A minibinder against a Bacteroidota SAM-dependent methyltransferase

The starting design is a 63-residue minibinder that lays two helices against a SAM-dependent methyltransferase from Bacteroidota. Nothing here has been made or tested at the bench: the structures and the effects on binding are all computed.

Target sequence: MNRRIIITDDGSSTLYVPGLDEHYHSVHGAMRESMHVFIGNGLNRVEKNPIAVLEVGFGTGLNACLTLEMLKRSSRGVYYESWEKYPLTNAEYEELNYTSLDGVDESLYRSITGAPWNHEFRVYPDGILKKIEADFLNFTSPRYFDLVYFDAFGPDCQPDLWTAEVFNSIGIRQLPGSILTTYSVKGLVRRNLAEAGYQVEKVPGPKGKREITVAIKK

Starting binder sequence: MRSLSDEDLEDEFWEQYLRLRREDDSADSSSSSSSSSRGARKESARKYWKRFKQMYKEYLEES

This is the structural model for those sequences.
């Protein structure tokens, strides 16, 4: 995958993927999305300790960083498994420079982004991260997951990831009451989740804007 | 009544989150190194989670 750094209108850096005509979020947008979609409407809904989290789309590692920091400060154990087909290079991480921002724990972020792929890595005493470099179409796991962050590129760009078959492969690893969250509210995505055995909710943000999807395993 | 913009509400939430983190850092440094400190850390951790959930709930209700 070819990626390049661009400067957005607000002067921040981001990555652009020409082959998909997609951008990674600006840092401010990525932090806000992570808090709204994944932490606020995902992690907040799950009280289990320890918690098992599956992430589809490691990306910049920001969701993992904010989630693992939240769990560490809350004295909760975690197994965090994150899948990525096209890992960012060290040069791309340096160009993004997320560690310079308020609200990002630099030491933790560097540990998460620098952790080896395909191996369990202990980020704190009760916290395990496993980054998997592979195509999520081949997802399989013997584990059950309490929480799933579905953060792949959108269904218009990568329609094969947003099928009922893929959601079912996740759903058979989630017990009733387990949570999946994603930013997409497209009707087809919500129908595919329902077909895969989820109760699907559209959840508004402030002022009824920035709707996101929360799926609850039946 | 004039409502805040979505960006203003998100900025306020983010500032509250940063404050929560700073307060937790202060509490953690003052309670390290003993078994009574471990009990205080467990209580601080329980409060941290509870405060974040309440803060996010209030953020959603402000809209």
């Amino acid at each position: 995958m070819n990626r390049r750094i661009i400067i957005t209108d607000d002067g921040s850096s981001t990555l652009y993927v020409p082959g998909l005509d997609e951008h990674y979020h600006s840092v401010h947008g990525a932090m806000r999305e992570s808090m709204h979609v994944f932490i606020g409407n995902g992690l907040n809904r799950v009280e289990k300790n320890p918690i098992a989290v599956l992430e589809v789309g490691f990306g910049t590692g920001l969701n993992a960083c904010l989630t693992l920091e939240m769990l560490k400060r809350s004295s909760r154990g975690v197994y965090y498994e994150s899948w990525e087909k096209y890992p960012l290079t060290n040069a791309e991480y340096e160009e993004l420079n997320y560690t310079s921002l308020d609200g990002v724990d630099e030491s933790l972020y560097r540990s998460i982004t620098g952790a080896p792929w395909n191996h369990e890595f202990r980020v704190y005493p009760d916290g395990i991260l496993k980054k998997i470099e592979a195509d999520f179409l081949n997802f399989t796991s013997p584990r059950y997951f309490d929480l799933v962050y579905f953060d792949a590129f959108g269904p218009d760009c990568q329609p094969d990831l947003w099928t009922a078959e893929v959601f079912n492969s996740i759903g058979i690893r989630q017990l009733p009451g387990s949570i999946l969250t994603t930013y997409s509210v497209k009707g087809l995505v919500r129908r595919n989740l329902a077909e895969a055995g989820y109760q699907v909710e559209k959840v508004p943000g402030p002022k009824g804007k920035r709707e996101i999807t929360v799926a609850i395993k039946k | 009544m004039r409502s805040l913009s979505d960006e203003d509400l998100e900025d306020e939430f983010w500032e509250q989150y940063l404050r929560l983190r700073r307060e937790d850092d202060s509490a953690d440094s003052s309670s390290s190194s003993s078994s009574s400190s471990r009990g205080a850390r467990k209580e601080s951790a329980r409060k941290y989670w509870k405060r974040f959930k309440q803060m996010y709930k209030e953020y959603l209700e402000e809209s």

The binder's Phe13, Trp14 and Tyr17 in the first helix, and Tyr48, Trp49 and Phe52 in the second, cover a largely nonpolar target surface around Met35 and Met70. At the edges, binder Glu10 and Asp11 pair with target Arg32, and binder Asp24 and Asp25 with target Arg73. Both ends of the binder reach the target loop around Pro206 and Lys207.

With Tyr56Trp, the binder is predicted to bind the target better than the starting design. In the second helix, the tyrosine hydrogen-bonds to target His36 and Asn41 and lies against Gly40. Tryptophan gives up those bonds, but packs on both His36 and Gly40 and hydrogen-bonds to the Gly40 backbone, while binder Lys53 gains a bond to the backbone of target Asn44. A glycine leaves room on a helix surface, and the broader ring probably fills it better. This mutant becomes the best design so far.

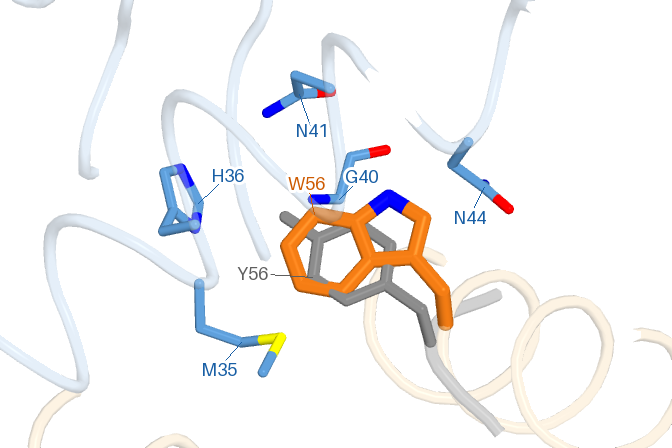
Tyr56Trp beside target His36, Gly40 and Asn41, with the old side chain in gray, the new one in orange and target residues in blue. These views use one predicted model apiece and draw its polar contacts as dashes; the description keeps to bonds found in a majority of the models.

Against the target, the Leu4Val, Phe13Lys form is predicted to perform far worse than the best design so far. The backbone of binder Leu4 hydrogen-bonds to target Lys207, and binder Phe13 rests on target Met35, but the mutant has no reliable pose. Putting a charge against methionine is the likelier problem, though the two mutations cannot be separated here.

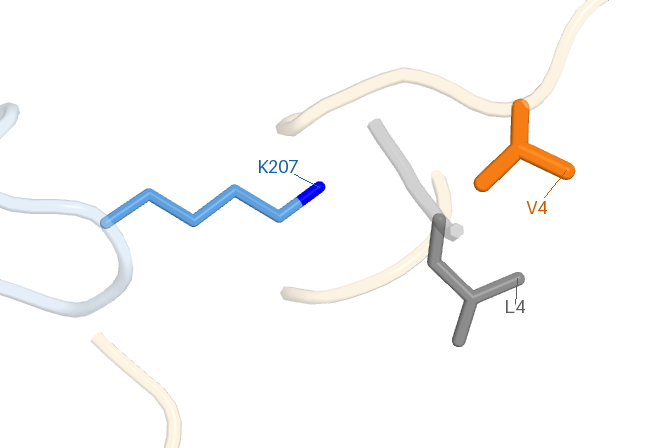
Leu4Val near target Lys207, with the mutant laid onto the earlier pose.

The binder with Arg21Lys is expected to match the best design so far. Both side chains reach from the first helix to form a salt bridge with target Glu69, and both versions make a backbone hydrogen bond with target Arg73. Lysine also bonds to the backbone of target Gly103, where arginine packs. Either long, positive side chain seems to serve, and arginine stays.

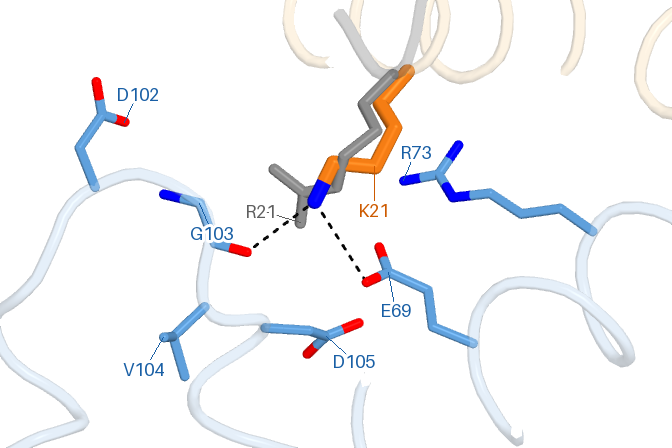
Arg21Lys among target Glu69, Arg73 and Gly103.

If Asp25Met and Arg41Leu are made together, predicted binding is far worse. Both binder residues hold target Arg73, Asp25 through a salt bridge and Arg41 through a hydrogen bond to its backbone. Neither nonpolar side chain can do the same, which may be why the mutant finds no convincing placement.

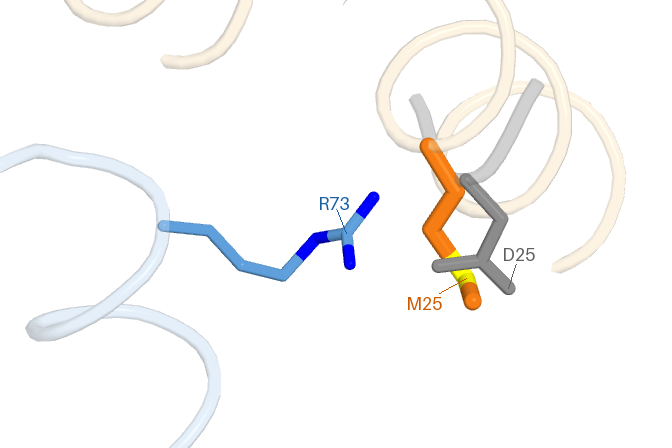
Asp25Met next to target Arg73.

The Leu4Ile, Leu60Ala form is modelled as a worse binder than the best design so far. Binder position 4 loses its backbone bond to target Lys207. In the second helix, Leu60 packs on target Gly205, whereas alanine only grazes Pro206. The salt bridge from binder Glu10 to target Arg210 also goes, as does the bond from binder Lys53 to the target Asn44 backbone. Both mutations seem to loosen the hold on one target loop, so either could be responsible.

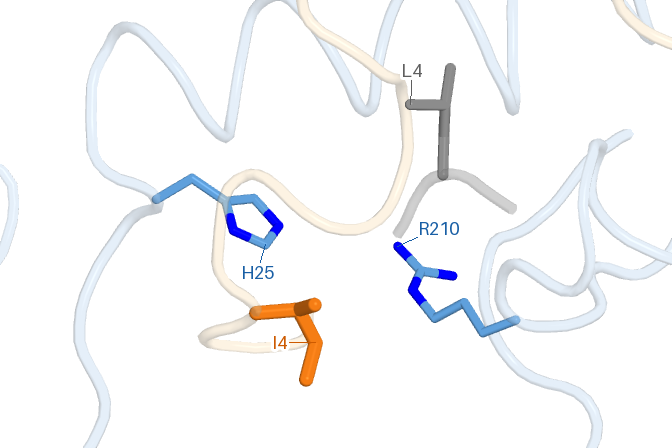
Leu4Ile with target His25 and Arg210, the old binder laid onto the new pose.

The binder with Ser3Gly and Lys53Thr is predicted to underperform the best design so far. Ser3, in the binder's opening loop, hydrogen-bonds to target Lys207, and glycine makes no lasting contact. Threonine at 53 hydrogen-bonds to target Asn44 but lacks the lysine's packing and salt bridge with target Glu47. Contacts are lost at two separate sites, and the cost cannot be assigned to one.

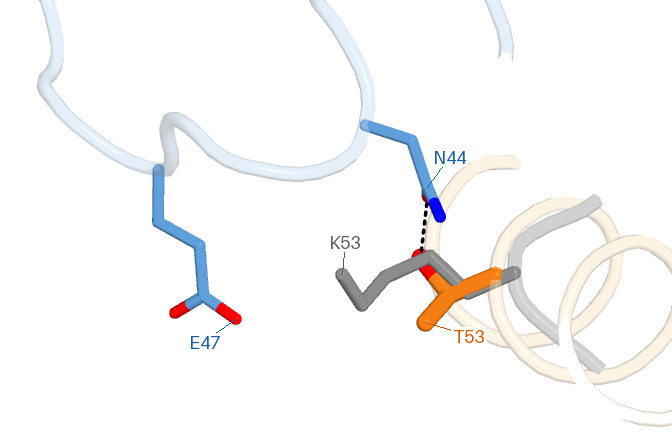
Lys53Thr facing target Asn44 and Glu47.

Make Ala45Leu, and the binder is expected to bind far worse. This alanine in the second helix fits against target Ser74 and Ser75. Leucine, although larger, only brushes them and Arg73, and binder Trp49 stops packing on target Glu47. I read this as a close approach where extra bulk pushes the helix away.

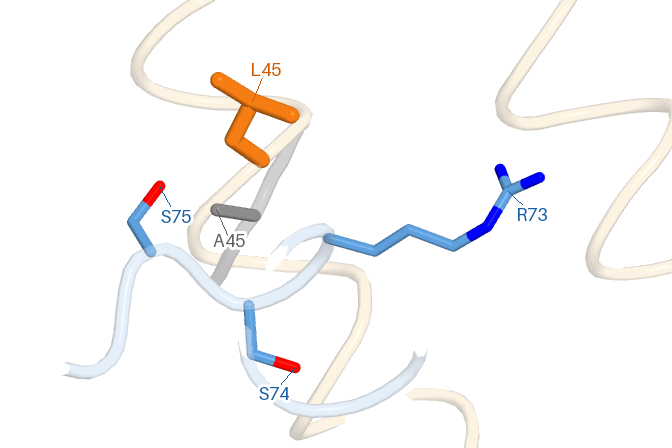
Ala45Leu against target Arg73, Ser74 and Ser75.

The Leu18Asn form is predicted to perform far worse than the best design so far. From the first helix, leucine packs on target Asp102, while asparagine hardly reaches Asp102 or Gly103. Binder Arg22 gains a salt bridge to that aspartate, but binder Glu10 loses target Arg210 and binder Lys53 loses the target Asn44 backbone. Nonpolar bulk appears useful even beside an acidic residue, and asparagine's poor helix propensity may add to the cost.

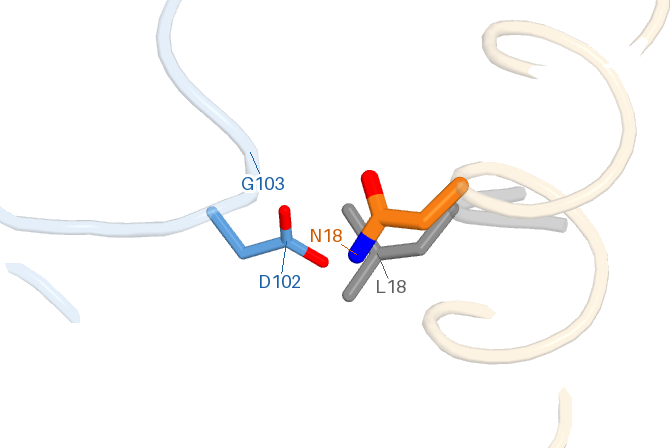
Leu18Asn beside target Asp102 and Gly103.

The binder with Arg21His and Glu62Met falls far short of the best design so far in predicted binding. No dependable pose emerges. Binder Glu62 has only a glancing contact with target Pro206 and Lys207, so suspicion falls on position 21, where a short, mostly neutral histidine is unlikely to keep the salt bridge to target Glu69. That would fit the tolerance of lysine, though histidine is not tried alone.

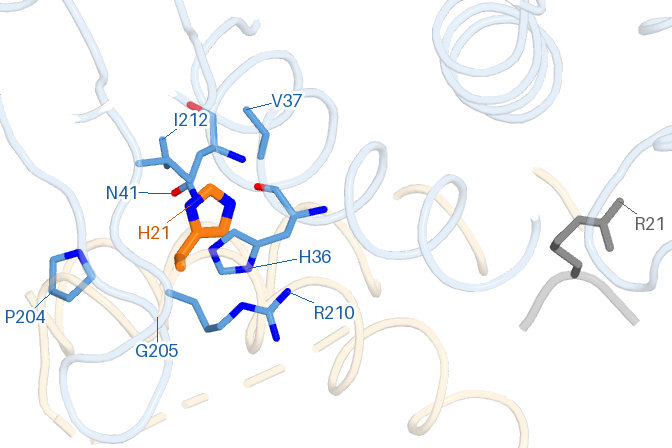
Arg21His with the mutant laid onto the earlier pose, and target residues including His36, Asn41 and Arg210 drawn.

If Asp6Pro and Trp49Leu are both made, the binder is predicted to bind about equally well. Early in the first helix, proline packs on target Lys207 in place of the aspartate's contact with Lys209. Binder Trp49 covers target Leu43, Asn44, Glu47 and Met70 and hydrogen-bonds to Glu47, whereas leucine just skims target Ser74. Binder Tyr17 also leaves target Met70. The contacts do not explain why so much loss costs so little, and neither mutation is kept.

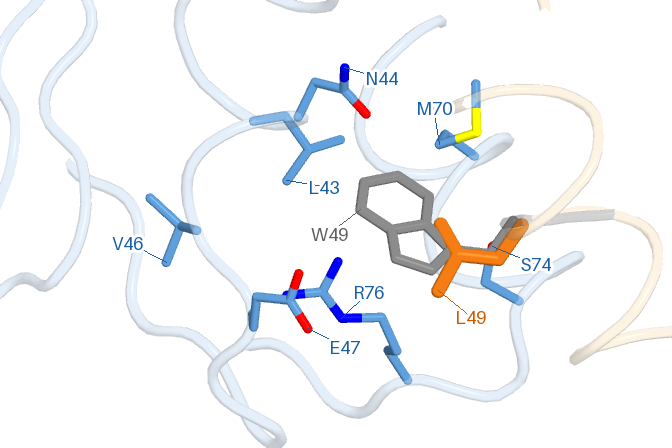
Trp49Leu among target Leu43, Asn44, Glu47, Met70 and Ser74.

Against the target, the Tyr59Gly form is computed to do far worse than the best design so far. Near the end of the second helix, the tyrosine packs on target Pro206, a favorable partner for an aromatic ring. Glycine offers no such surface, and the pose shifts. Binder Trp56 gains target Met35, but binder Leu4, Glu10 and Phe13 lose their contacts with target Lys207, Arg210 and Met35, respectively. The ring probably helps set the position of the whole binder.

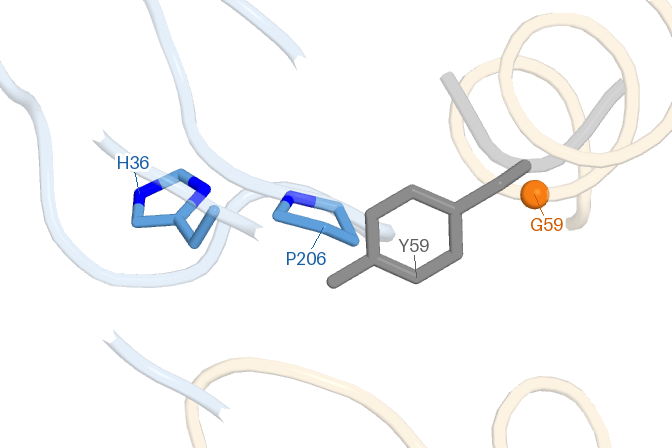
Tyr59Gly near target His36 and Pro206.

The binder with Tyr17Gly and Lys53Phe is expected to underperform the best design so far by a wide margin. Binder Tyr17 spans target Met35 and Met70, and Lys53 engages target Asn44 and Glu47. The mutant has no trustworthy pose. Stripping a ring from the nonpolar center and adding one at a polar edge could each contribute.

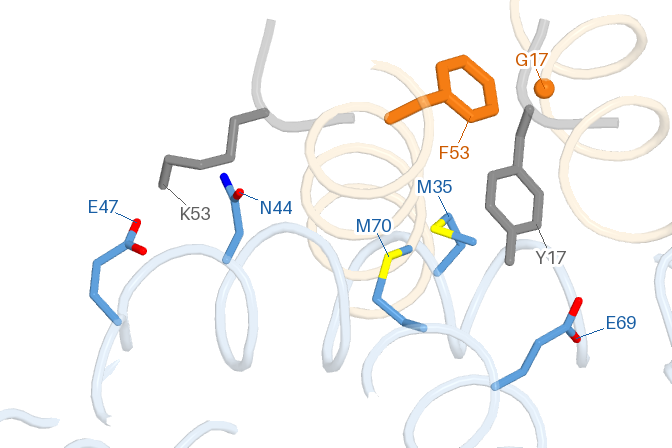
Tyr17Gly and Lys53Phe laid onto the earlier pose, with target Met35, Asn44, Glu47 and Met70.

With Asp11Gly, the binder should bind about as well as before, according to the prediction. The aspartate in the first helix forms a salt bridge with target Arg32, which glycine scarcely contacts. Exposed ion pairs are often worth little, and binder Glu10 is also beside that arginine. The mutation is not carried forward.

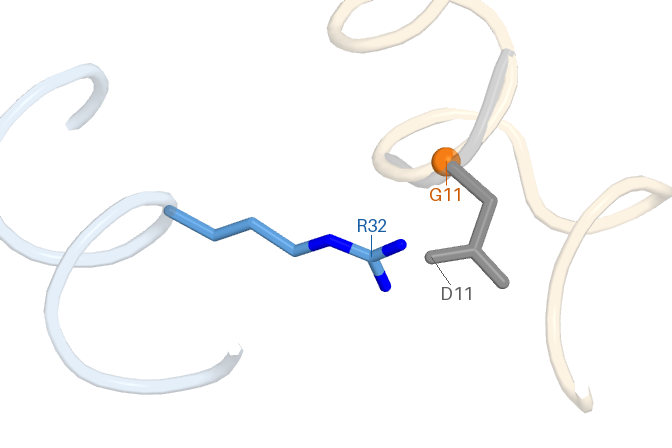
Asp11Gly opposite target Arg32.

The Lys53Asn form is predicted to perform on a par with the best design so far. Asparagine hydrogen-bonds to target Asn44 and gives up the packing and salt bridge with Glu47, while binder Trp49 and Trp56 gain packing on target Ser74 and Asn41, respectively. The salt bridge therefore looks dispensable, which suggests that the earlier Ser3Gly, Lys53Thr mutant suffers from losing the serine or from threonine itself, a poor helix former. Lysine is retained.

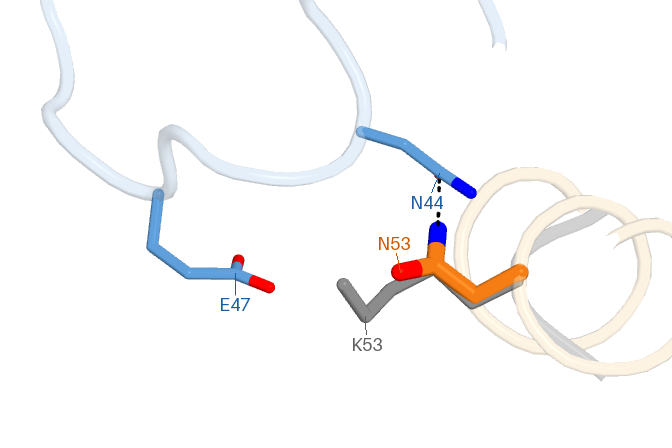
Lys53Asn facing target Asn44 and Glu47.

The binder with Phe52His is modelled as far weaker than the best design so far. From the second helix, phenylalanine sits among target Met35, Ile39 and Met70, and with histidine no pose can be assigned with confidence. A polar ring presumably pays to shed its water and finds no good partners among these nonpolar side chains.

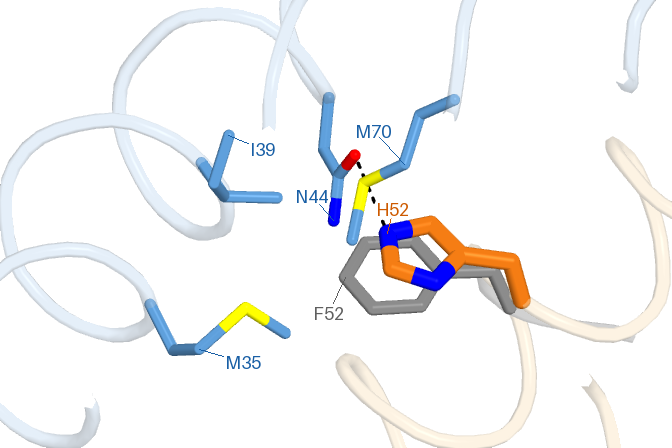
Phe52His among target Met35, Ile39, Asn44 and Met70.

If Phe13Ala is made, the binder is predicted to bind far worse. Alanine cannot reach target Met35 as the ring does. Binder Trp56 picks up that methionine and Trp49 gains target Ser74, but binder Leu4 and Glu10 lose their bonds to target Lys207 and Arg210. The phenylalanine seems to seat this end of the first helix, and its loss could also account for the Leu4Val, Phe13Lys result.

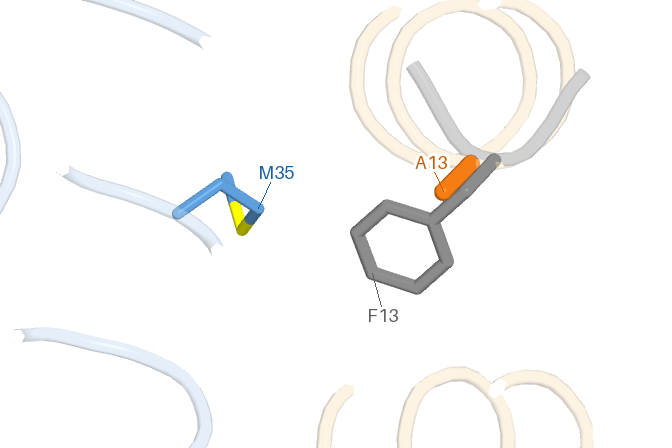
Phe13Ala over target Met35.

Against the target, the Asp24His, Tyr48Phe form is predicted to perform better than the best design so far. Histidine trades the aspartate's salt bridge with target Arg73 for packing on that residue and a hydrogen bond to its backbone. Phenylalanine keeps the tyrosine's contact with Arg73 but leaves target Met70. Binder Trp14 and Tyr17 now pack on target Leu66, and Tyr17 hydrogen-bonds to target Glu69. In exchange, binder Leu18 leaves target Asp102, Trp49 leaves target Met70, and Arg21 loses its backbone bond with target Arg73. The first helix may be settling more snugly, though neither mutation can take the credit alone. Both are carried forward.

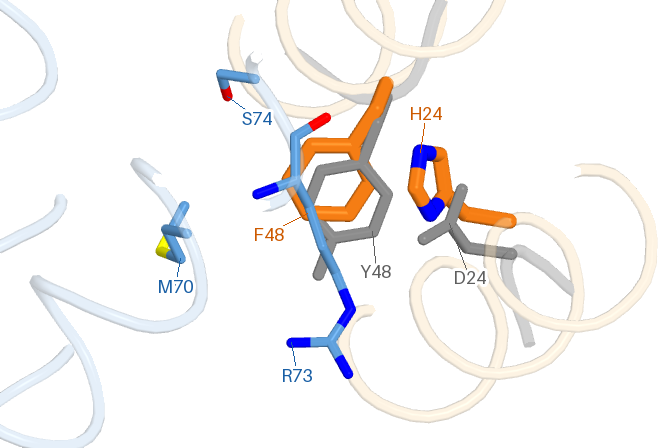
Tyr48Phe and Asp24His around target Met70, Arg73 and Ser74.

The binder with Lys53Gln is expected to match this new best design. Glutamine hydrogen-bonds to target Asn44 and Glu47, replacing the salt bridge with a neutral interaction. Binder Trp14 and Ser63 gain packing on target Arg32 and Lys207, respectively, while binder Leu4, His24 and Leu60 each lose a contact. As with asparagine, an amide seems sufficient here, and lysine stays.

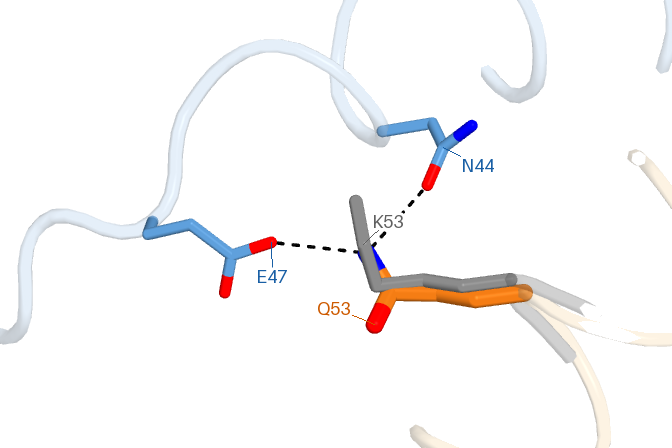
Lys53Gln facing target Asn44 and Glu47.

The best design overall carries Asp24His, Tyr48Phe and Tyr56Trp. It is predicted to bind far better than the starting design, with a confidently modelled interface.

Final binder sequence: MRSLSDEDLEDEFWEQYLRLRREHDSADSSSSSSSSSRGARKESARKFWKRFKQMWKEYLEES

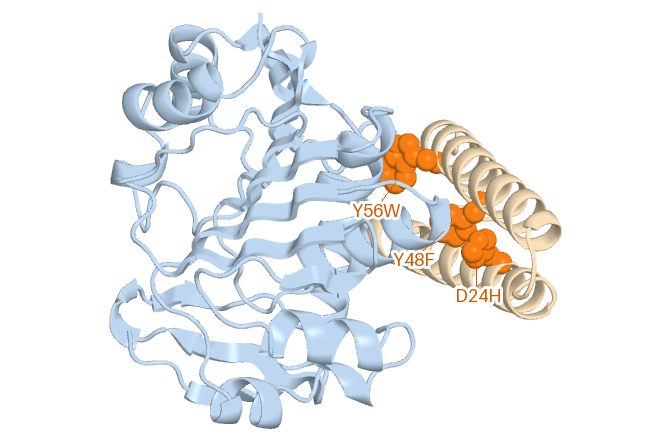
The final complex, with the target in pale blue, the binder in pale orange and the side chains that differ from the start as orange spheres.

The predictions favor a binder that covers target Met35, Ile39 and Met70 with aromatic rings. Binder Phe13 and Phe52 have the clearest support, with Trp14 and Tyr17 packing alongside. Beyond that center, they favor tryptophan at binder position 56 over target His36 and Gly40, tyrosine at 59 on target Pro206, leucine at 18 by target Gly103, and a small side chain at 45 against target Ser74 and Ser75.

At the rim, the modelled preference is for arginine or lysine at binder position 21 to meet target Glu69, and for His24 and Phe48 together around target Arg73, with Asp25 keeping its salt bridge. The salt bridges from binder positions 11 and 53 appear optional, and 53 accepts lysine, asparagine or glutamine. The changes to avoid, on these predictions, are polar or truncated side chains at the nonpolar contacts, added bulk at 45, and combined mutations that strip the binder's hold on target Arg73 or on the loop from Gly205 to Lys207.